# Substitutions in a nanobody against the ribonuclease P protein component

The target was the ribonuclease P protein component of Bifidobacterium adolescentis.

Target sequence: MERLKSHRDFVAVLKRRRRVSREDIVVHYLMHDDVVTGDTATVQGRRVGLAVSKAVGNAVTRNAVKRRFRVLARKYESLLPESCDIVLRAKPSAARADFLSLEQQMASCFEAVKRKTASRQ

Starting nanobody, numbered sequentially along its chain: QWQLVESGGGLVQAGGSLRLSCTASGFISSIGSAGWYRQTAGNEREWVAFIGSSGITIYADSVKGRFTISRDNAKNTVYLQMNSLKPEDTAVYYCAALRSDDEEGFHWGQGTPVTVSS

This is the structural model for those sequences.
């Protein structure tokens, strides 16, 4: 799974306003075949961006949450549609969540994204 | 109205086994993803096991290797096979599940008590 690299790519996902939420995590998603124009329309594979704001904590805390999110997103990427962009947003409570709780939430979110996009034929 | 009903709890000696069941009632909906939680008096509910709609399973470290979560979609039922039970497994066990046609919020069962005697 590759990283989202530009502010434009982040904005494109967030402007789609499609998301799945659990206790500590929000997953925003954009299917590449839903995009009519621009660079995103030609992207293959899965790309992930992280959104961990100052509301989550200080820089040490935010970096710890980011590391956990990257590990979990890589572990469960196969549950996502094959060609999509996602933005993983940490709720402030994510700083206090244990790793196994975040793990099951990530897997549940990714499954839900796949189900929601599979019904769009 | 969609409801979850747990069963299979009871009293068992340490080292013993129990099988918990969670059946969804409701004519029009099946279980999407589901999990088992447990709670002792005065404490928050503790996550135990998860099963996804894809069949992926995830376990808390405290039960890994001893507990197995499974599902039977034809019966709209999720199971928790609990082996090698310890006194610290004593709790009220709750099933929680999402409906396959609704991604908002988990629905919870009423709970089934499990007591493991030493």
């Amino acid at each position: 799974m590759e990283r989202l690299k530009s502010h434009r790519d982040f904005v494109a996902v967030l402007k789609r306003r499609r998301r799945v939420s659990r206790e500590d995590i929000v997953v925003h998603y954009l299917m590449h075949d839903d995009v009519v124009t621009g660079d995103t329309a030609t992207v293959q594979g899965r790309r992930v961006g992280l959104a961990v704001s100052k509301a989550v904590g200080n820089a040490v805390t935010r970096n710890a949450v980011k590391r956990r999110f990257r590990v979990l997103a890589r572990k469960y990427e196969s549950l996502l549609p094959e060609s999509c962009d996602i933005v993983l947003r940490a709720k402030p409570s994510a700083a206090r969540a244990d790793f196994l709780s975040l793990e099951q939430q990530m897997a549940s979110c990714f499954e839900a994204v796949k189900r929601k996009t599979a019904s769009r034929q | 109205q969609w409801q979850l009903v747990e069963s299979g709890g009871g009293l068992v000696q340490a080292g013993g086994s129990l099988r918990l069941s969670c059946t969804a009632s409701g004519f029009i909906s099946s279980i999407g993803s589901a999990g088992w939680y447990r709670q002792t008096a005065g404490n928050e509910r503790e996550w135990v096991a998860f099963i996804g709609s894809s069949g992926i399973t995830i376990y808390a470290d405290s039960v890994k290797g001893r507990f197995t979560i499974s599902r039977d979609n034809a019966k709209n039922t999720v199971y928790l096979q609990m082996n090698s039970l310890k006194p610290e497994d004593t709790a009220v066990y709750y099933c929680a599940a999402l409906r396959s046609d609704d991604e908002e919020g988990f629905h919870w069962g009423q709970g089934t008590p499990v007591t493991v005697s030493s």

All structures and binding effects described here were predicted by computation, and none was measured.

## Step 1: Aspartate in place of Leu98

The model suggested that aspartate in place of Leu98, in the binder's CDR3, left affinity far higher than before. Leucine had only grazed target Arg22 and Ser108, whereas aspartate formed salt bridges with target Arg22 and Arg115. A carboxylate probably suited this positively charged spot much better than a hydrocarbon did.

Elsewhere, binder Phe50 gained packing against target Ala107, and binder Phe106 against Arg22. Binder Ile58 left target Tyr76, and binder Glu44 came near the like charge of target Glu23. This variant became the working design.

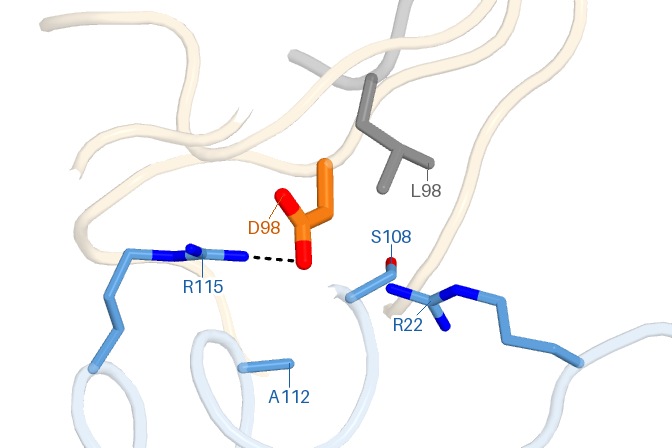
Aspartate in place of Leu98, with the old side chain gray, the new one orange, and target Arg22, Ser108, Ala112 and Arg115 blue. Only one of the repeated predictions is pictured each time, with dashes for its possible hydrogen bonds; a bond that most other predictions lack is treated as absent in the text.

## Step 2: Alanine in place of Gly52

For alanine in place of Gly52, in CDR2, the model indicated greatly impaired binding. Alanine rested against target Glu111, which glycine had scarcely reached. Neighbouring binder Ser53 gained a hydrogen bond to Glu111 but lost its bond to target Arg115. Even a methyl group may have crowded this part of the loop, and Gly52 was kept.

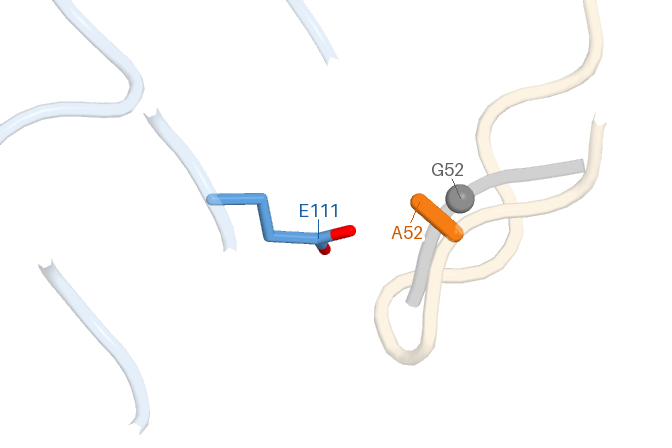
Alanine in place of Gly52, beside target Glu111.

## Step 3: Lysine in place of Asp102

The predicted change in binding for lysine in place of Asp102, in CDR3, was a decrease. Aspartate had shared a backbone hydrogen bond with target Lys116, while lysine found no lasting partner. Binder Glu103 gained a salt bridge with target Arg22, but binder Phe106 lost its packing there. A positive charge probably fitted poorly near so basic a surface. Asp102 stayed.

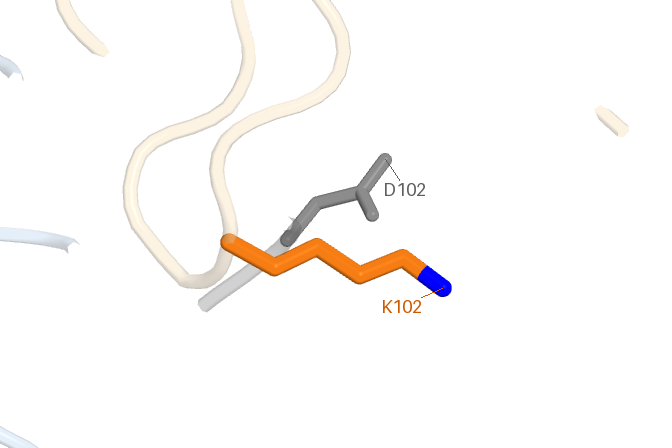
Lysine in place of Asp102, with no target residue close enough to be drawn.

## Step 4: Leucine in place of Gly32

Computed affinity was reduced with leucine in place of Gly32, in CDR1. Leucine turned a marginal contact with target Arg115 into packing, but the hydrogen bond from binder Ser53 to that arginine disappeared. The added bulk may have disturbed a more useful polar contact, and the substitution was dropped.

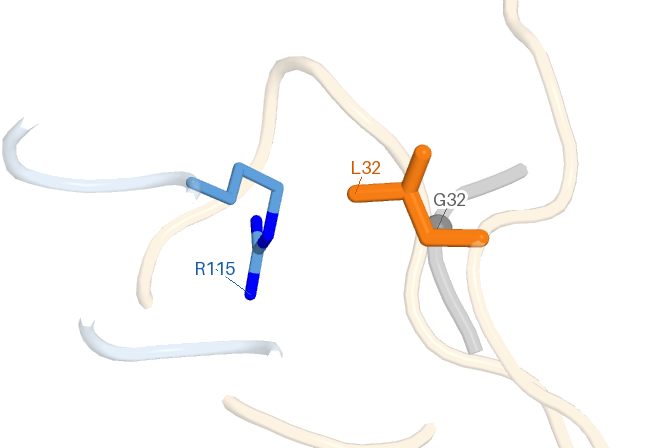
Leucine in place of Gly32, beside target Arg115.

## Step 5: Aspartate in place of Arg99

Aspartate in place of Arg99, in CDR3, was predicted to weaken binding. The arginine had brushed target Arg115, so reversing its charge might have seemed attractive. However, aspartate made no stable contact with the target, and binder Ile56 lost its packing against target Leu79. The local contacts did not clearly explain the result. Arg99 was retained.

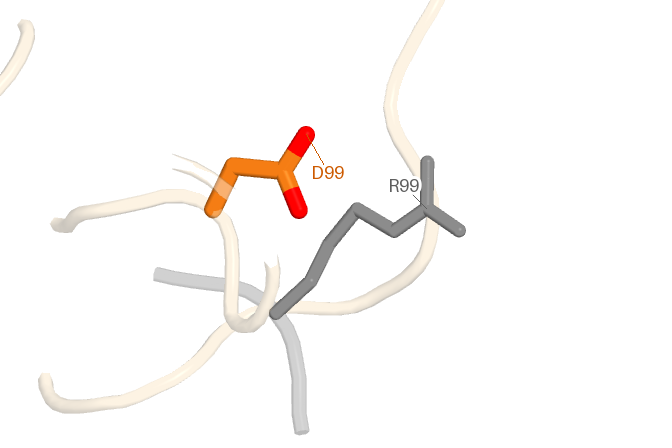
Aspartate in place of Arg99, with no target residue near enough to be shown.

## Step 6: Tyrosine in place of Phe106

According to the model, tyrosine in place of Phe106, in CDR3, strengthened the interface. The ring still lay against target Arg22, and the residue now also formed a hydrogen bond with target Ser108. Tyrosine's hydroxyl thus appeared to add a polar contact without sacrificing aromatic packing.

Other changes may have contributed: binder Glu104 gained packing and a salt bridge with target Arg19, binder Ser53 bonded to target Glu111, and binder Glu44 no longer sat near target Glu23. Tyr106 joined Asp98 in the working design.

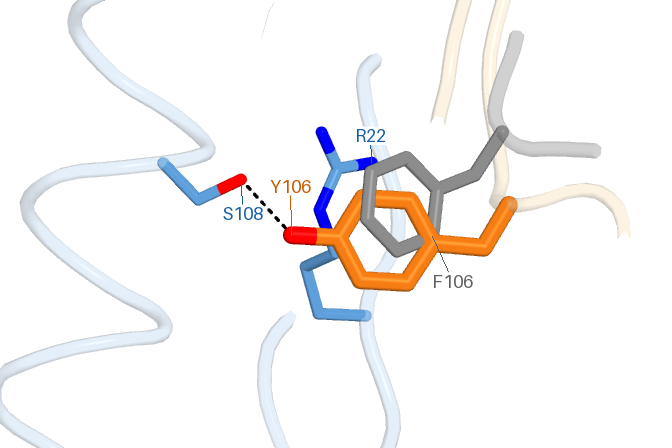
Tyrosine in place of Phe106, with target Arg22 and Ser108.

## Step 7: Proline in place of Glu103

Modelling suggested that proline in place of Glu103, in the binder's CDR3, raised affinity. In the working design, glutamate had shared a backbone hydrogen bond with target Lys116. Proline instead made one with target Arg22 and nestled against target Ala112 and Lys116. Binder Ser53 gained packing against target Arg115, while binder Asp102 lost its backbone bond to Lys116.

Proline's ring offers a compact nonpolar surface and restricts the backbone, and either property could have helped. Pro103 was carried forward.

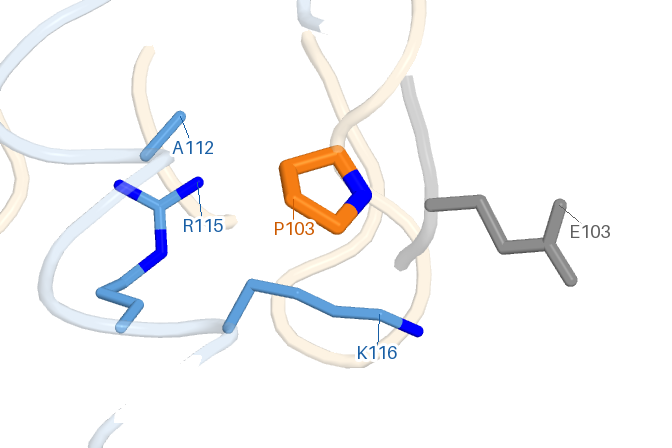
Proline in place of binder Glu103, with target Ala112, Arg115 and Lys116.

## Step 8: Leucine in place of Asp98

With leucine back in place of Asp98, the model indicated severely impaired binding. The nanobody could no longer be placed reliably on the target, so its contacts could not be interpreted. Removing the salt bridges to target Arg22 and Arg115 was the likely cause, and binder Tyr106 and Pro103 did not compensate. Asp98 stayed.

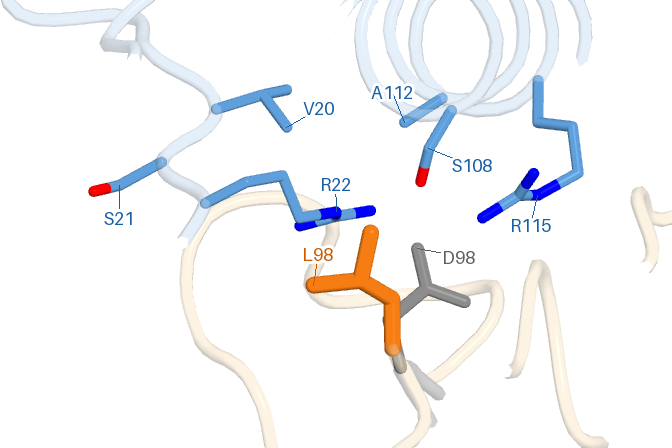
Leucine in place of Asp98, laid onto the earlier design's pose, with target residues including Arg22, Ser108 and Arg115.

## Step 9: Isoleucine in place of Phe50

Isoleucine in place of Phe50, in CDR2, brought a large decrease in predicted binding. Phenylalanine had lain across Gln104, Ala107 and Ser108 on a target helix, whereas the variant had no dependable bound arrangement. A smaller, branched side chain presumably could not reproduce the ring's broad face, despite being hydrophobic. Phe50 was kept.

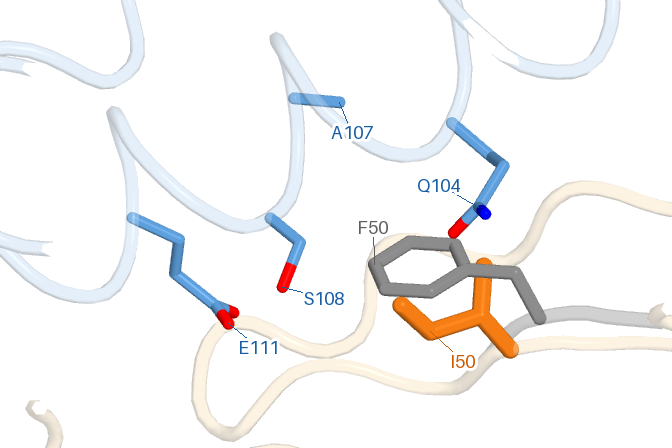
Isoleucine in place of Phe50, with target Gln104, Ala107, Ser108 and Glu111.

## Step 10: Asparagine in place of Ile56

Expected affinity fell with asparagine in place of Ile56, in CDR2. Isoleucine had packed against target Leu79, while asparagine only skimmed target Glu111. Binder Ser54 also lost its hydrogen bonds to Glu111, suggesting that the hydrophobic contact had helped position the loop. The working design retained Ile56.

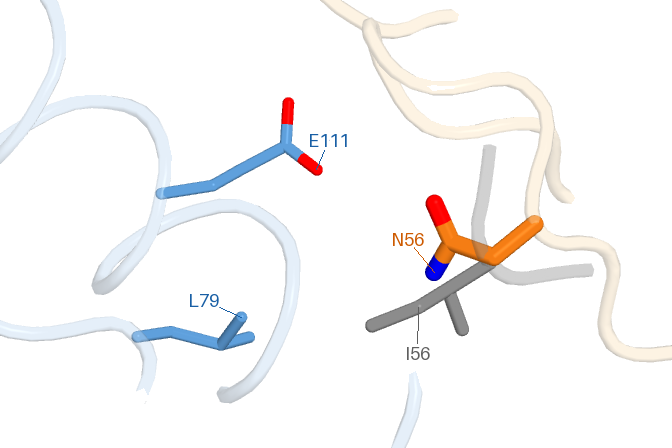
Asparagine in place of Ile56, with target Leu79 and Glu111.

## Step 11: Glutamine in place of Gly32

Glutamine in place of Gly32 weakened modelled binding. Glutamine leaned on target Arg115, which glycine had hardly contacted, and binder Ser53 lost its packing there. Polar glutamine and nonpolar leucine had each cost Ser53 a contact with this arginine, which pointed to size as the likely problem. Glycine remained.

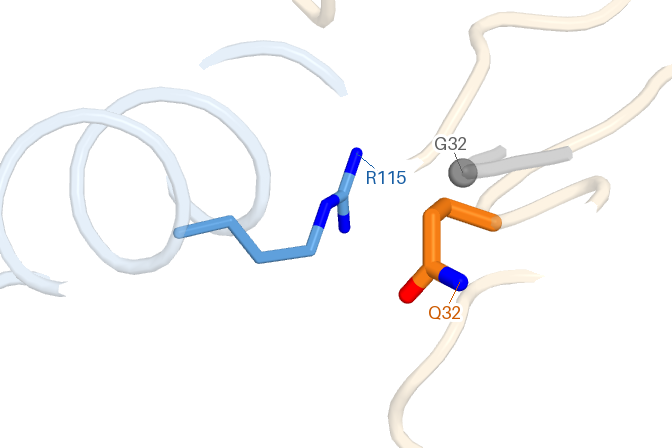
Glutamine in place of Gly32, beside target Arg115.

## Step 12: Tryptophan in place of Asp98

In the model, tryptophan in place of Asp98 greatly weakened the interface, and no trustworthy complex emerged. An indole can stack against arginine, but it cannot supply the salt bridges that aspartate had made with target Arg22 and Arg115. Its bulk may have added to the difficulty. The substitution was discarded.

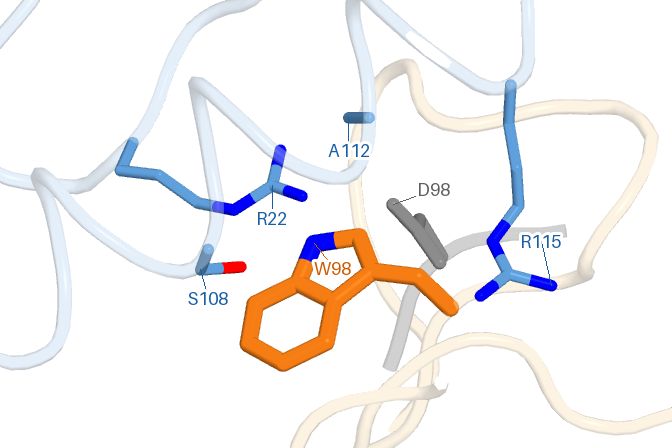
Tryptophan in place of Asp98, with target Arg22, Ser108, Ala112 and Arg115.

## Step 13: Glutamate in place of Phe50

The model suggested that glutamate in place of Phe50 left affinity far lower, with the binding geometry uncertain. Like isoleucine, glutamate removed the ring that had covered target Gln104, Ala107 and Ser108, the simplest explanation for both results. A negative charge near target Glu111 may have been a further cost. Phe50 again stayed.

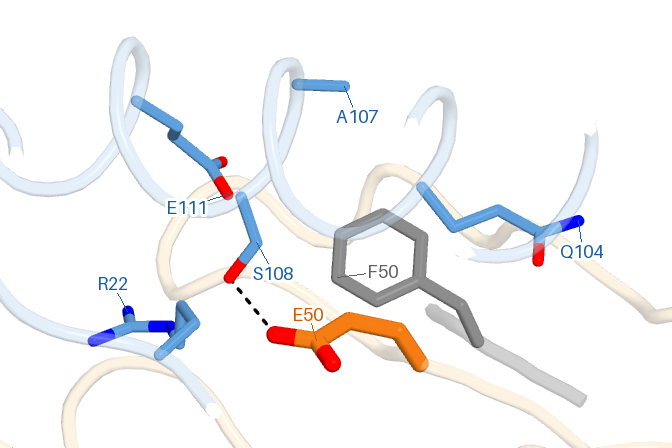
Glutamate in place of Phe50, with target Arg22, Gln104, Ala107, Ser108 and Glu111.

## Step 14: Serine in place of Ile58

The prediction for serine in place of Ile58, in CDR2, was sharply impaired binding. Isoleucine had rested against target Glu103 and Gln104, but serine kept only a faint contact with Gln104. Binder Ile56 also came away from target Leu79. Polar target residues still offer methylene groups for packing, and serine was probably too small and polar to use them. Ile58 was retained.

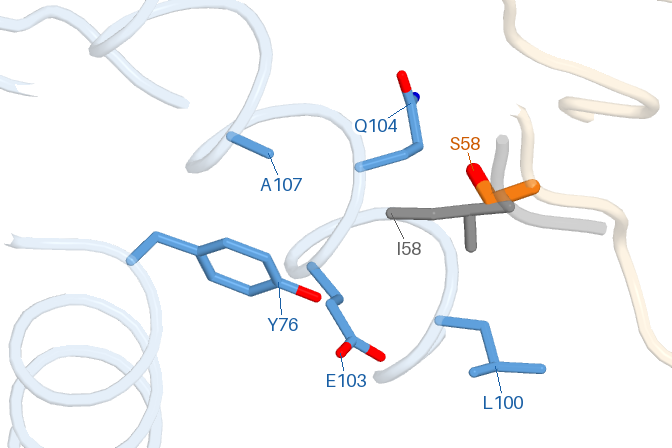
Serine in place of Ile58, with target Tyr76, Leu100, Glu103, Gln104 and Ala107.

## Step 15: Methionine in place of Pro103

Computed binding decreased with methionine in place of Pro103. Methionine still lay against target Lys116, but lacked proline's packing against target Ala112 and its backbone bond to target Arg22. Binder Glu104 lost its hold on target Arg19, and binder Ser53 its packing against target Arg115. These wider losses were consistent with proline shaping the loop, and Pro103 was kept.

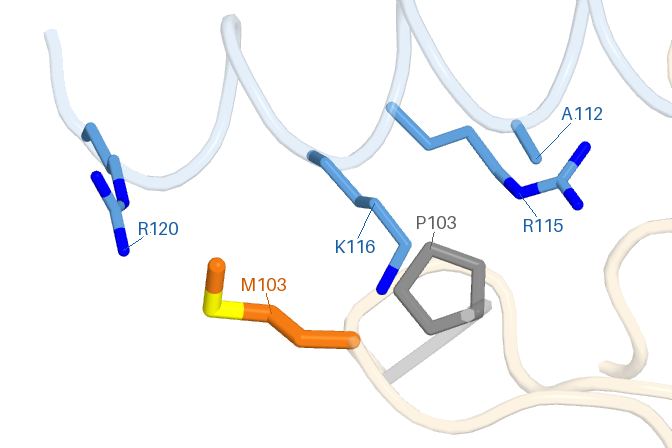
Methionine in place of Pro103, with target Ala112, Arg115, Lys116 and Arg120.

## Step 16: Threonine in place of Asp98

Predicted affinity was greatly reduced with threonine in place of Asp98, and the variant had no reliable placement on the target. Threonine is polar and close to aspartate in size, yet cannot form salt bridges with target Arg22 and Arg115. Together with leucine and tryptophan, it suggested that negative charge was the important property here. Asp98 remained.

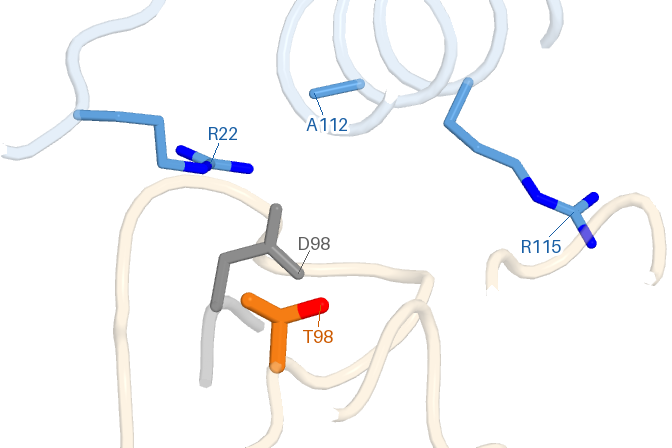
Threonine in place of Asp98, with target Arg22, Ala112 and Arg115.

## The resulting design

The best design overall carried aspartate in place of Leu98, proline in place of Glu103 and tyrosine in place of Phe106, all in CDR3. It was predicted to bind far better than the starting nanobody, and its interface was modelled with confidence.

Final sequence: QWQLVESGGGLVQAGGSLRLSCTASGFISSIGSAGWYRQTAGNEREWVAFIGSSGITIYADSVKGRFTISRDNAKNTVYLQMNSLKPEDTAVYYCAADRSDDPEGYHWGQGTPVTVSS

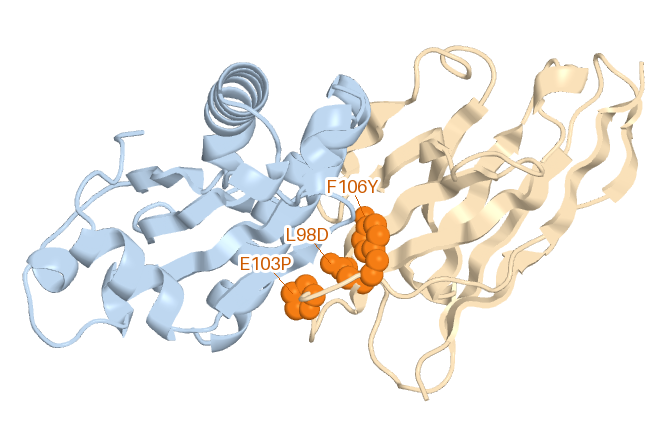
The whole final complex, with the target pale blue, the binder pale orange, and the substituted Asp98, Pro103 and Tyr106 side chains as orange spheres.

## What this target wants from a binder

In CDR3, the predictions favored a negative charge placed to reach target Arg22 and Arg115, supplied by Asp98. They also favored proline at 103 against target Ala112 and Lys116, and tyrosine at 106 to combine packing against Arg22 with a hydrogen bond to target Ser108. Binder Glu104 paired with target Arg19, although it was never varied.

In CDR2, they favored an aromatic ring at 50 against the target helix and hydrophobic side chains at 56 and 58, the former meeting target Leu79 and the latter target Glu103 and Gln104. Binder Ser53 and Ser54 bonded to target Glu111, while framework Trp47 covered target Leu100, Ser101 and Gln104, but no substitution tested those roles.

The predictions argued most strongly against an uncharged residue at binder position 98, loss of the ring at 50, a small polar residue at 58 and even a methyl group at 52. They also disfavored bulk at 32, asparagine at 56, methionine at 103 and charge reversal at 99 or 102.